# Side-chain preferences of a nanobody modelled against a DUF1491 family protein

A tryptophan on a β-strand was the most distinctive residue of the site examined here, on a DUF1491 family protein from Alphaproteobacteria. The site also took in several loops and a helix that mixed hydrophobic residues with lysines.

Target sequence: MSVSSEIIVKAFIKTMNKLFLDAYLVKKGDNKSGEIFLKVSNLLGYAMLYSYRKSNINNPWEIYGSASWQTDTDINKKLDKITSIDSDAWIIELEDKSGKFSSFKEES

Starting nanobody (VHH) sequence: EVQLVESGGGLVQPGGSLTLSCAASGFTFSDYHMAWYRQAPGKKRELVAGIVGGSFIIDMDSVKGRFTISRDNAKNSVYLQMNSLRAEDTAVYYCAAIPLLSISDDDDDDYWGQGTLVTVSS

Structure prediction before any mutation:
């Protein structure tokens, strides 16, 4: 069967830390099948939001909502709405001052 | 037995180019992220470039777009193309394999090569 959401989240955080990127769990979700959302912060007041697609294991992170950087406040409002509707959702934050994560979203 | 064997290091003049290679064996190559690290004398080991999963997700800010990482799953190999080399790039370069889905709670499942020396000098 598919890999559990818990394993995906833990492995992602471990991998980012090994690549010298600060990643941490903001909110725990359902271990098996919880939806996974990633906030990537540039530490300059802006962030991007992504969702995890299990069907695309090699390039799983898809932009959720706007393709443009949004303020932290706007992203946090979106995250609050997501978790209020779906308490099983996982929230991860990645602090990416250098813009290294932008390489994960290269075009197919 | 798991092995990562780096090659391609050597002495090169500033502005020159080198291609580092890392041949992997003894594990399922496509199940690992691949990365290059380097360690200069008296410095801590630092990331140079990484490929996350099977796609090319590369961040080479520390080398200002002069270096390009790539992988060939059919040959179980990862490469680092180094252009416009500078004296500051002198270091031992290490290939590393990091499991895609590590579930180890207390163990480092990463594999490391022995390193290959790159010296940039006139």
């Amino acid at each position: 069967m598919s890999v559990s959401s818990e394993i995906i989240v833990k492995a992602f955080i471990k991998t980012m830390n090994k690549l010298f990127l600060d990643a941490y769990l903001v909110k725990k979700g359902d271990n098996k099948s919880g939806e996974i959302f990633l906030k990537v912060s540039n530490l300059l007041g802006y962030a991007m939001l992504y969702s995890y697609r299990k069907s695309n294991i090699n390039n799983p992170w898809e932009i959720y909502g706007s393709a443009s950087w949004q303020t932290d406040t706007d992203i946090n409002k979106k995250l609050d709405k997501i978790t209020s509707i779906d308490s099983d959702a996982w929230i991860i934050e990645l602090e990416d001052k250098s813009g290294k994560f932008s390489s994960f979203k290269e075009e197919s | 037995e798991v092995q990562l064997v780096e090659s391609g290091g050597g002495l090169v003049q500033p502005g020159g180019s080198l291609t580092l290679s890392c041949a992997a064996s003894g594990f399922t190559f496509s199940d690992y992220h691949m990365a290059w690290y380097r360690q200069a004398p008296g410095k801590k080991r630092e990331l140079v470039a990484g490929i996350v999963g099977g796609s090319f997700i590369i961040d080479m800010d520390s080398v200002k777009g002069r270096f390009t990482i790539s992988r060939d799953n059919a040959k179980n190999s990862v490469y680092l193309q180094m252009n416009s080399l500078r004296a500051e790039d002198t270091a031992v370069y290490y290939c590393a394999a990091i499991p895609l889905l590590s579930i180890s709670d207390d163990d480092d499942d990463d594999y490391w090569g022995q390193g290959t020396l790159v010296t940039v000098s006139s």

All structures and changes in binding described here were computational predictions, and none was measured. Residues were numbered sequentially along each chain, without an antibody numbering scheme.

In the starting complex, the binder's CDR3 lay along the target's helix, with hydrophobic residues near target I7 and polar or acidic ones near target K14 and K18. Binder L47, in the framework, rested against target L19 and F20. Each trial made one change to the working design, meaning the best binder up to that point, and was compared with it.

## 1. H33K

The change H33K, in CDR1, scored below the starting design. The histidine had lain against target T15 and formed a hydrogen bond with it, whereas the lysine variant could not be placed reliably. A flexible, positive side chain may have been ill suited to a lysine-rich helix. H33 was retained.

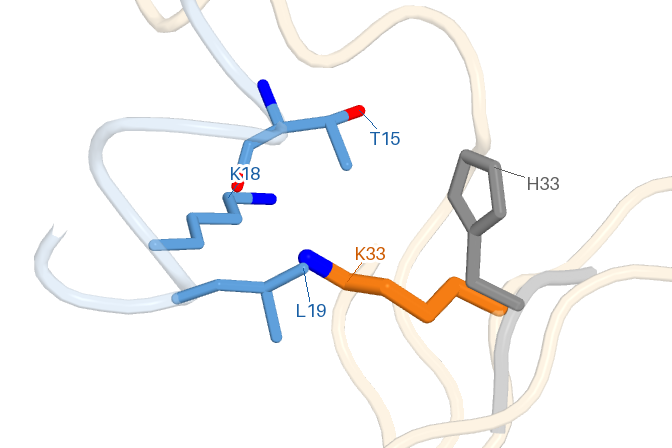
H33K near target T15, K18 and L19, with the variant laid onto the earlier pose, the old side chain in gray, the new in orange and the target's residues in blue. In every panel, a dashed line is a polar contact in that particular model; the text goes by what most predictions agree on, which may be fewer bonds.

## 2. L101V

Shortening a CDR3 leucine with L101V also gave a variant that scored below the starting design. L101 had made hydrophobic contact with target V3 and I7. No dependable pose emerged for the valine variant, so the likely explanation, that valine could not reach as far into this patch, remained an inference. The leucine stayed.

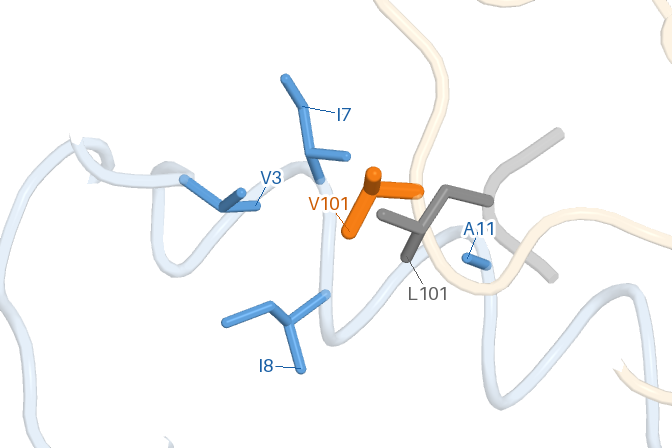
L101V with target V3, I7, I8 and A11.

## 3. S55T

S55T, in CDR2, scored about level with the starting design. The serine had only grazed target N59 and E106, while the threonine formed a hydrogen bond to N59. Binder F56 also met target Y50 and W61, and binder I57 made a backbone-to-backbone hydrogen bond with target S102, although binder I98 lost contact with target K18. The rearrangement brought no clear net benefit, and the change was not kept.

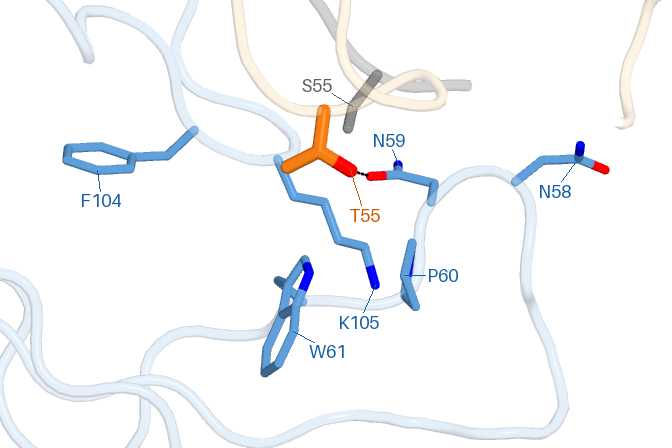
S55T near target N59, P60, W61 and F104, with the old binder laid onto the new pose.

## 4. I57P

With I57P in CDR2, the binder scored neither clearly above nor below the starting design. The isoleucine had made only marginal contact with target S103 and F104, so perhaps little was lost by replacing it. The proline variant's pose was uncertain, leaving open how the loop accommodated a more constrained backbone. Binder I57 remained.

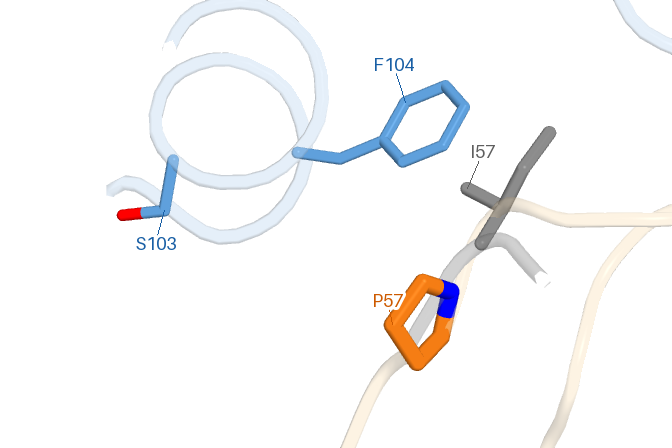
I57P beside target S103 and F104.

## 5. P99T

Replacing the CDR3 proline through P99T put the variant below the starting design. P99 had scarcely reached target T15, and the threonine variant had no reliable placement, so direct contacts did not explain the result. The proline ring may have helped hold CDR3 in a suitable shape. The change was discarded.

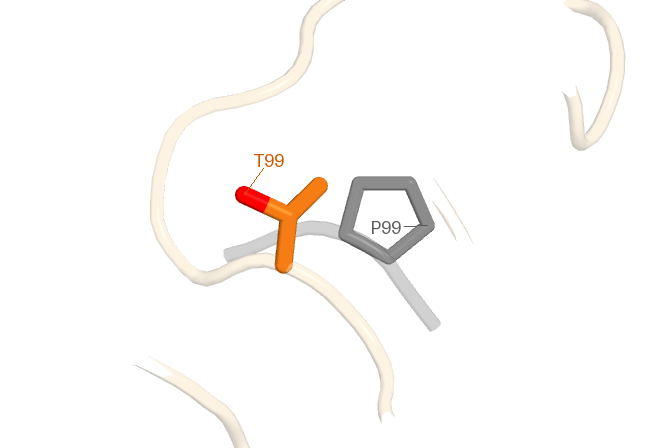
P99T, with no target residue close enough to be drawn.

## 6. G53Y

G53Y, in CDR2, scored above the starting design. Glycine, lacking a side chain, had made no consistent contact with the target. The tyrosine settled against target F12, P60 and W61, and binder F56 also gained contact with W61. Aromatic rings pack well against one another and against proline, so the tyrosine probably covered a hydrophobic surface that glycine had left unused. This variant became the working design.

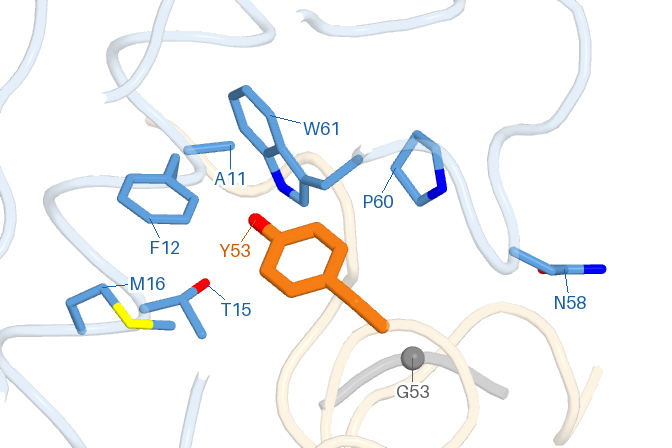
G53Y among target F12, M16, P60 and W61, with the old binder laid onto the new pose.

## 7. S55E

An acidic substitution in CDR2, S55E, scored about the same as the working design. In this background the serine had rested against target F104. The glutamate found no lasting partner, while binder L101 gained contact with target I8. Together with the threonine result, this suggested that little depended on the side chain at position 55. The serine was kept.

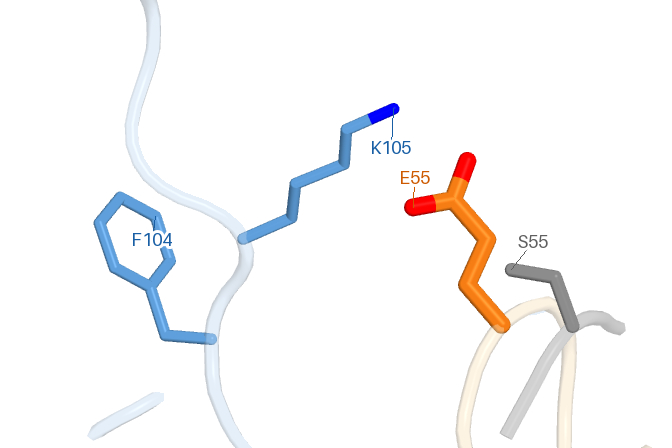
S55E near target F104 and K105.

## 8. I103T

I103T, in CDR3, scored roughly on a par with the working design. The isoleucine had lain against target I7, K10 and A11 on the helix, whereas the smaller, more polar threonine held no persistent contact. The contacts did not explain why this loss of packing cost so little. The change was not carried forward.

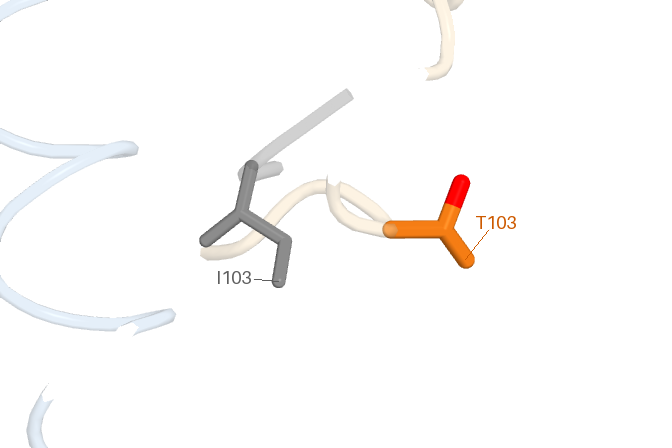
I103T, with the old binder laid onto the new pose and no target residue near enough to be drawn.

## 9. D110Y

The variant carrying D110Y in CDR3 scored above the working design. The aspartate had packed against target K18 and formed a salt bridge with it, yet the tyrosine only brushed that lysine. Elsewhere, binder F56 moved from target W61 to L21 and K100, and binder M60 met target F20. Binder H33 lost its packing against target T15, and binder Y37 its hydrogen bond to the backbone of target K18.

The tyrosine's own contacts did not account for the gain. Exposed salt bridges often contribute little, and the change may have let the binder sit more favorably as a whole. Y110 joined Y53 in the working design.

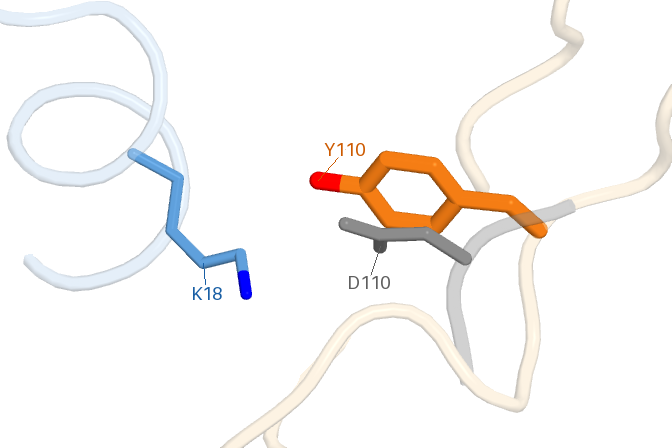
D110Y beside target K18.

## 10. D59Y

D59Y, in CDR2, scored below the working design. The aspartate had formed a salt bridge with target K100, which the tyrosine hardly reached. Binder F56 also left target L21 and K100 and returned to W61. The charge pair at this position therefore appeared useful, and D59 was retained. The same substitution had removed a salt bridge at both 59 and 110 with opposite outcomes, so the presence of a bridge was a poor guide to its value.

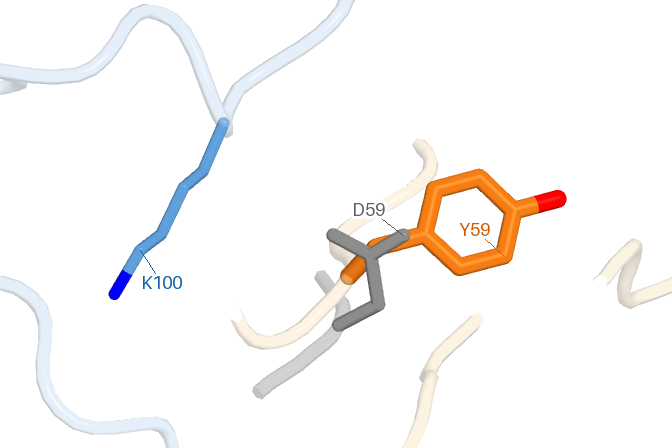
D59Y beside target K100.

## 11. Y53G

Restoring the CDR2 glycine with Y53G left the variant far below the working design. The tyrosine had been nestled against target F12, M16, P60 and W61, and without it the complex could not be modelled with confidence. The size of the loss suggested that this side chain anchored CDR2 on the target. Y53 was kept.

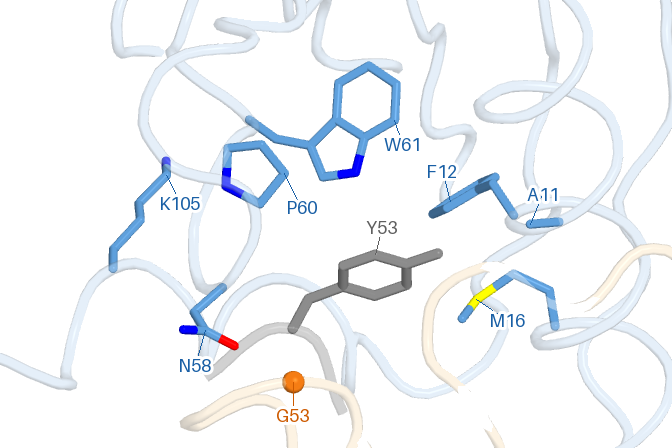
Y53G with target F12, M16, P60 and W61.

## 12. S102D

S102D, in CDR3, scored about even with the working design. The serine had lightly touched target A11, K14 and T15, whereas the aspartate lay against K14 and formed a salt bridge. Binder I103 gained packing with target I7, as did binder Y110 with target K18. In CDR2, however, S55 parted from target F104 and F56 from target K100. Gains and losses may have cancelled, and the change was not adopted.

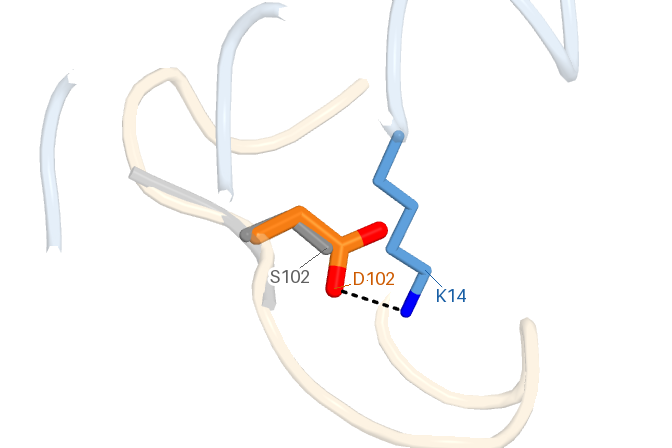
S102D next to target K14.

## 13. Y53S

With Y53S in CDR2, the binder scored far below the working design. The serine formed a hydrogen bond to target W61 in place of the tyrosine's packing against F12, M16, P60 and W61. Its neighbors rearranged: binder S55 bonded to target N59, binder I58 met target K100, binder F56 shifted from target L21 and K100 to W61, and binder M60 lost target F20.

As with glycine, the likely deficit was a large nonpolar surface, for which a small polar side chain apparently could not compensate. The tyrosine again stayed.

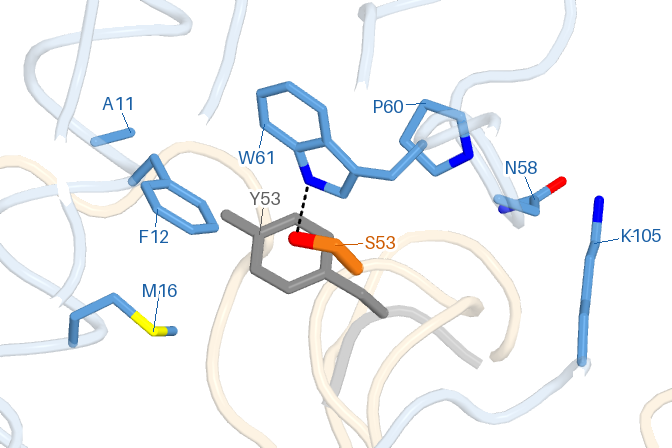
Y53S among target F12, M16, P60 and W61.

## 14. I103L

The conservative CDR3 change I103L scored above the working design. Both isomers lay against target K10 and A11, so the differences in contacts arose elsewhere. The binder's S102 and the backbone of its S104 gained hydrogen bonds to target K18, and binder S30 reached target N58. Binder S55 lost target F104, and binder F56 lost target L21 and K100.

Unlike isoleucine and threonine, which had scored alike, leucine is not branched at the β-carbon. That may have allowed CDR3 to fit better around target K18. L103 entered the working design.

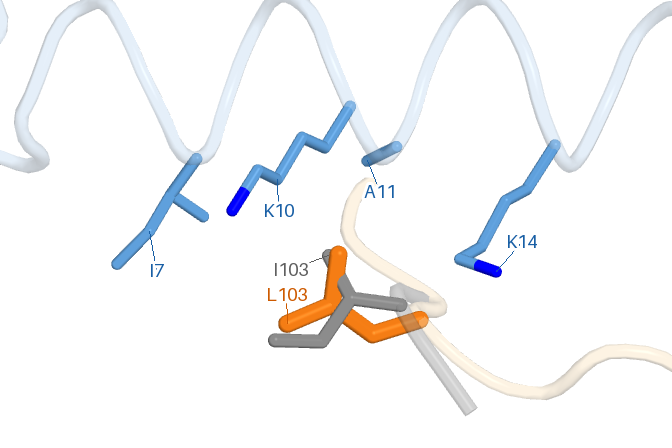
I103L with target I7, K10, A11 and K14.

## 15. Y110D

Y110D, which returned the original aspartate to CDR3, scored far below the working design. The tyrosine had only skimmed target K18, and the aspartate restored the salt bridge. Binder H33 regained its packing against target T15, but binder S30 and L100 both lost target N58, and binder Y53 lost target M16. These scattered shifts supported the inference that position 110 influenced how the whole binder was seated. Y110 was retained.

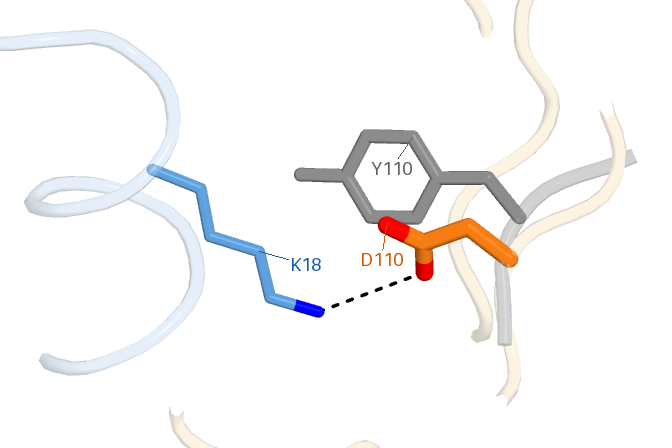
Y110D next to target K18.

## 16. S104Y

Enlarging a CDR3 serine with S104Y gave a variant that scored about level with the working design. Both residues formed a hydrogen bond to target K18 through the binder's backbone. The ring added no contact, and binder S30 lost target N58. A bond made by the main chain plausibly depended little on the attached side chain. The change was set aside.

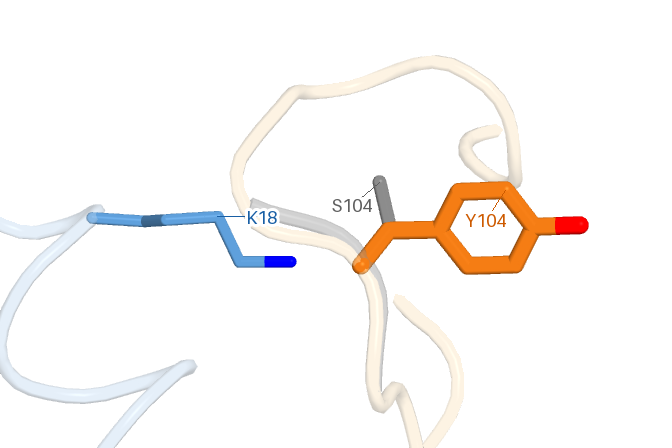
S104Y near target K18.

## 17. S104T

S104T, at the same CDR3 position, also scored much like the working design. The threonine preserved the backbone hydrogen bond to target K18 and added one from its side chain, while binder L101 gained contact with target A11. The extra bond may merely have replaced one to water, consistent with the indifference seen with tyrosine. S104 remained.

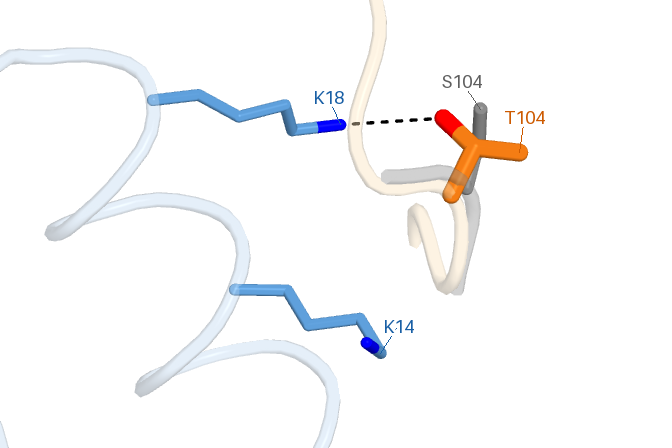
S104T with target K14 and K18.

## The final design and what the predictions favored

The best design of the series carried G53Y, I103L and D110Y, and its predicted binding scored far above that of the starting design.

Final nanobody sequence: EVQLVESGGGLVQPGGSLTLSCAASGFTFSDYHMAWYRQAPGKKRELVAGIVYGSFIIDMDSVKGRFTISRDNAKNSVYLQMNSLRAEDTAVYYCAAIPLLSLSDDDDDYYWGQGTLVTVSS

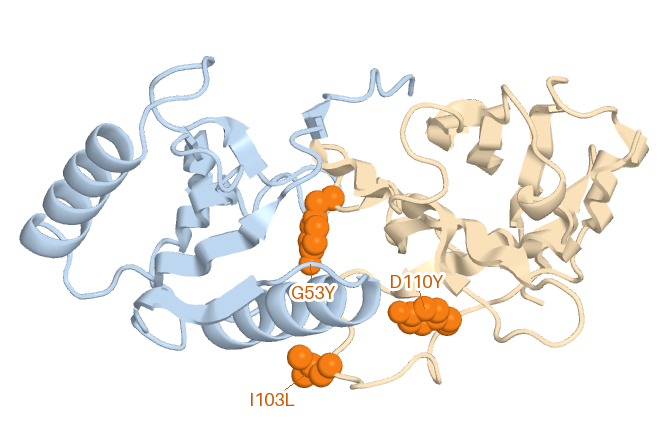
The whole final complex, with the target in pale blue, the binder in pale orange and the side chains changed by G53Y, I103L and D110Y as orange spheres.

The final interface was modelled with confidence. In CDR2, Y53 covered target F12, M16, P60 and W61, F56 lay against target W61 and F101, and I58 met target L19 and L21. Binder S30 and L100 contacted the target loop around N58. From the framework, L47 rested on target L19 and F20, and K64 bonded to the backbone of target S98. Along the helix, binder L101 met target V3 and I8, and binder D105 formed a salt bridge with target K14. Target K18 was hydrogen-bonded by binder S102 and the backbones of binder S104 and D106.

The predictions favored a large aromatic side chain at binder position 53, against the patch around target W61, although tyrosine was the only one tried. They favored leucines at binder positions 101 and 103 along the helix, and tyrosine over aspartate at 110, probably for an indirect reason. They also favored keeping the binder's H33 beside target T15, its acidic D59 opposite target K100 and its P99 within CDR3. Binder positions 55, 57, 102 and 104 tolerated the changes tried, but added hydrogen bonds or salt bridges there brought no clear gain. The choices most strongly disfavored in the binder were glycine or serine at 53 and a return to aspartate at 110, followed by lysine at 33, tyrosine at 59, threonine at 99 and valine at 101.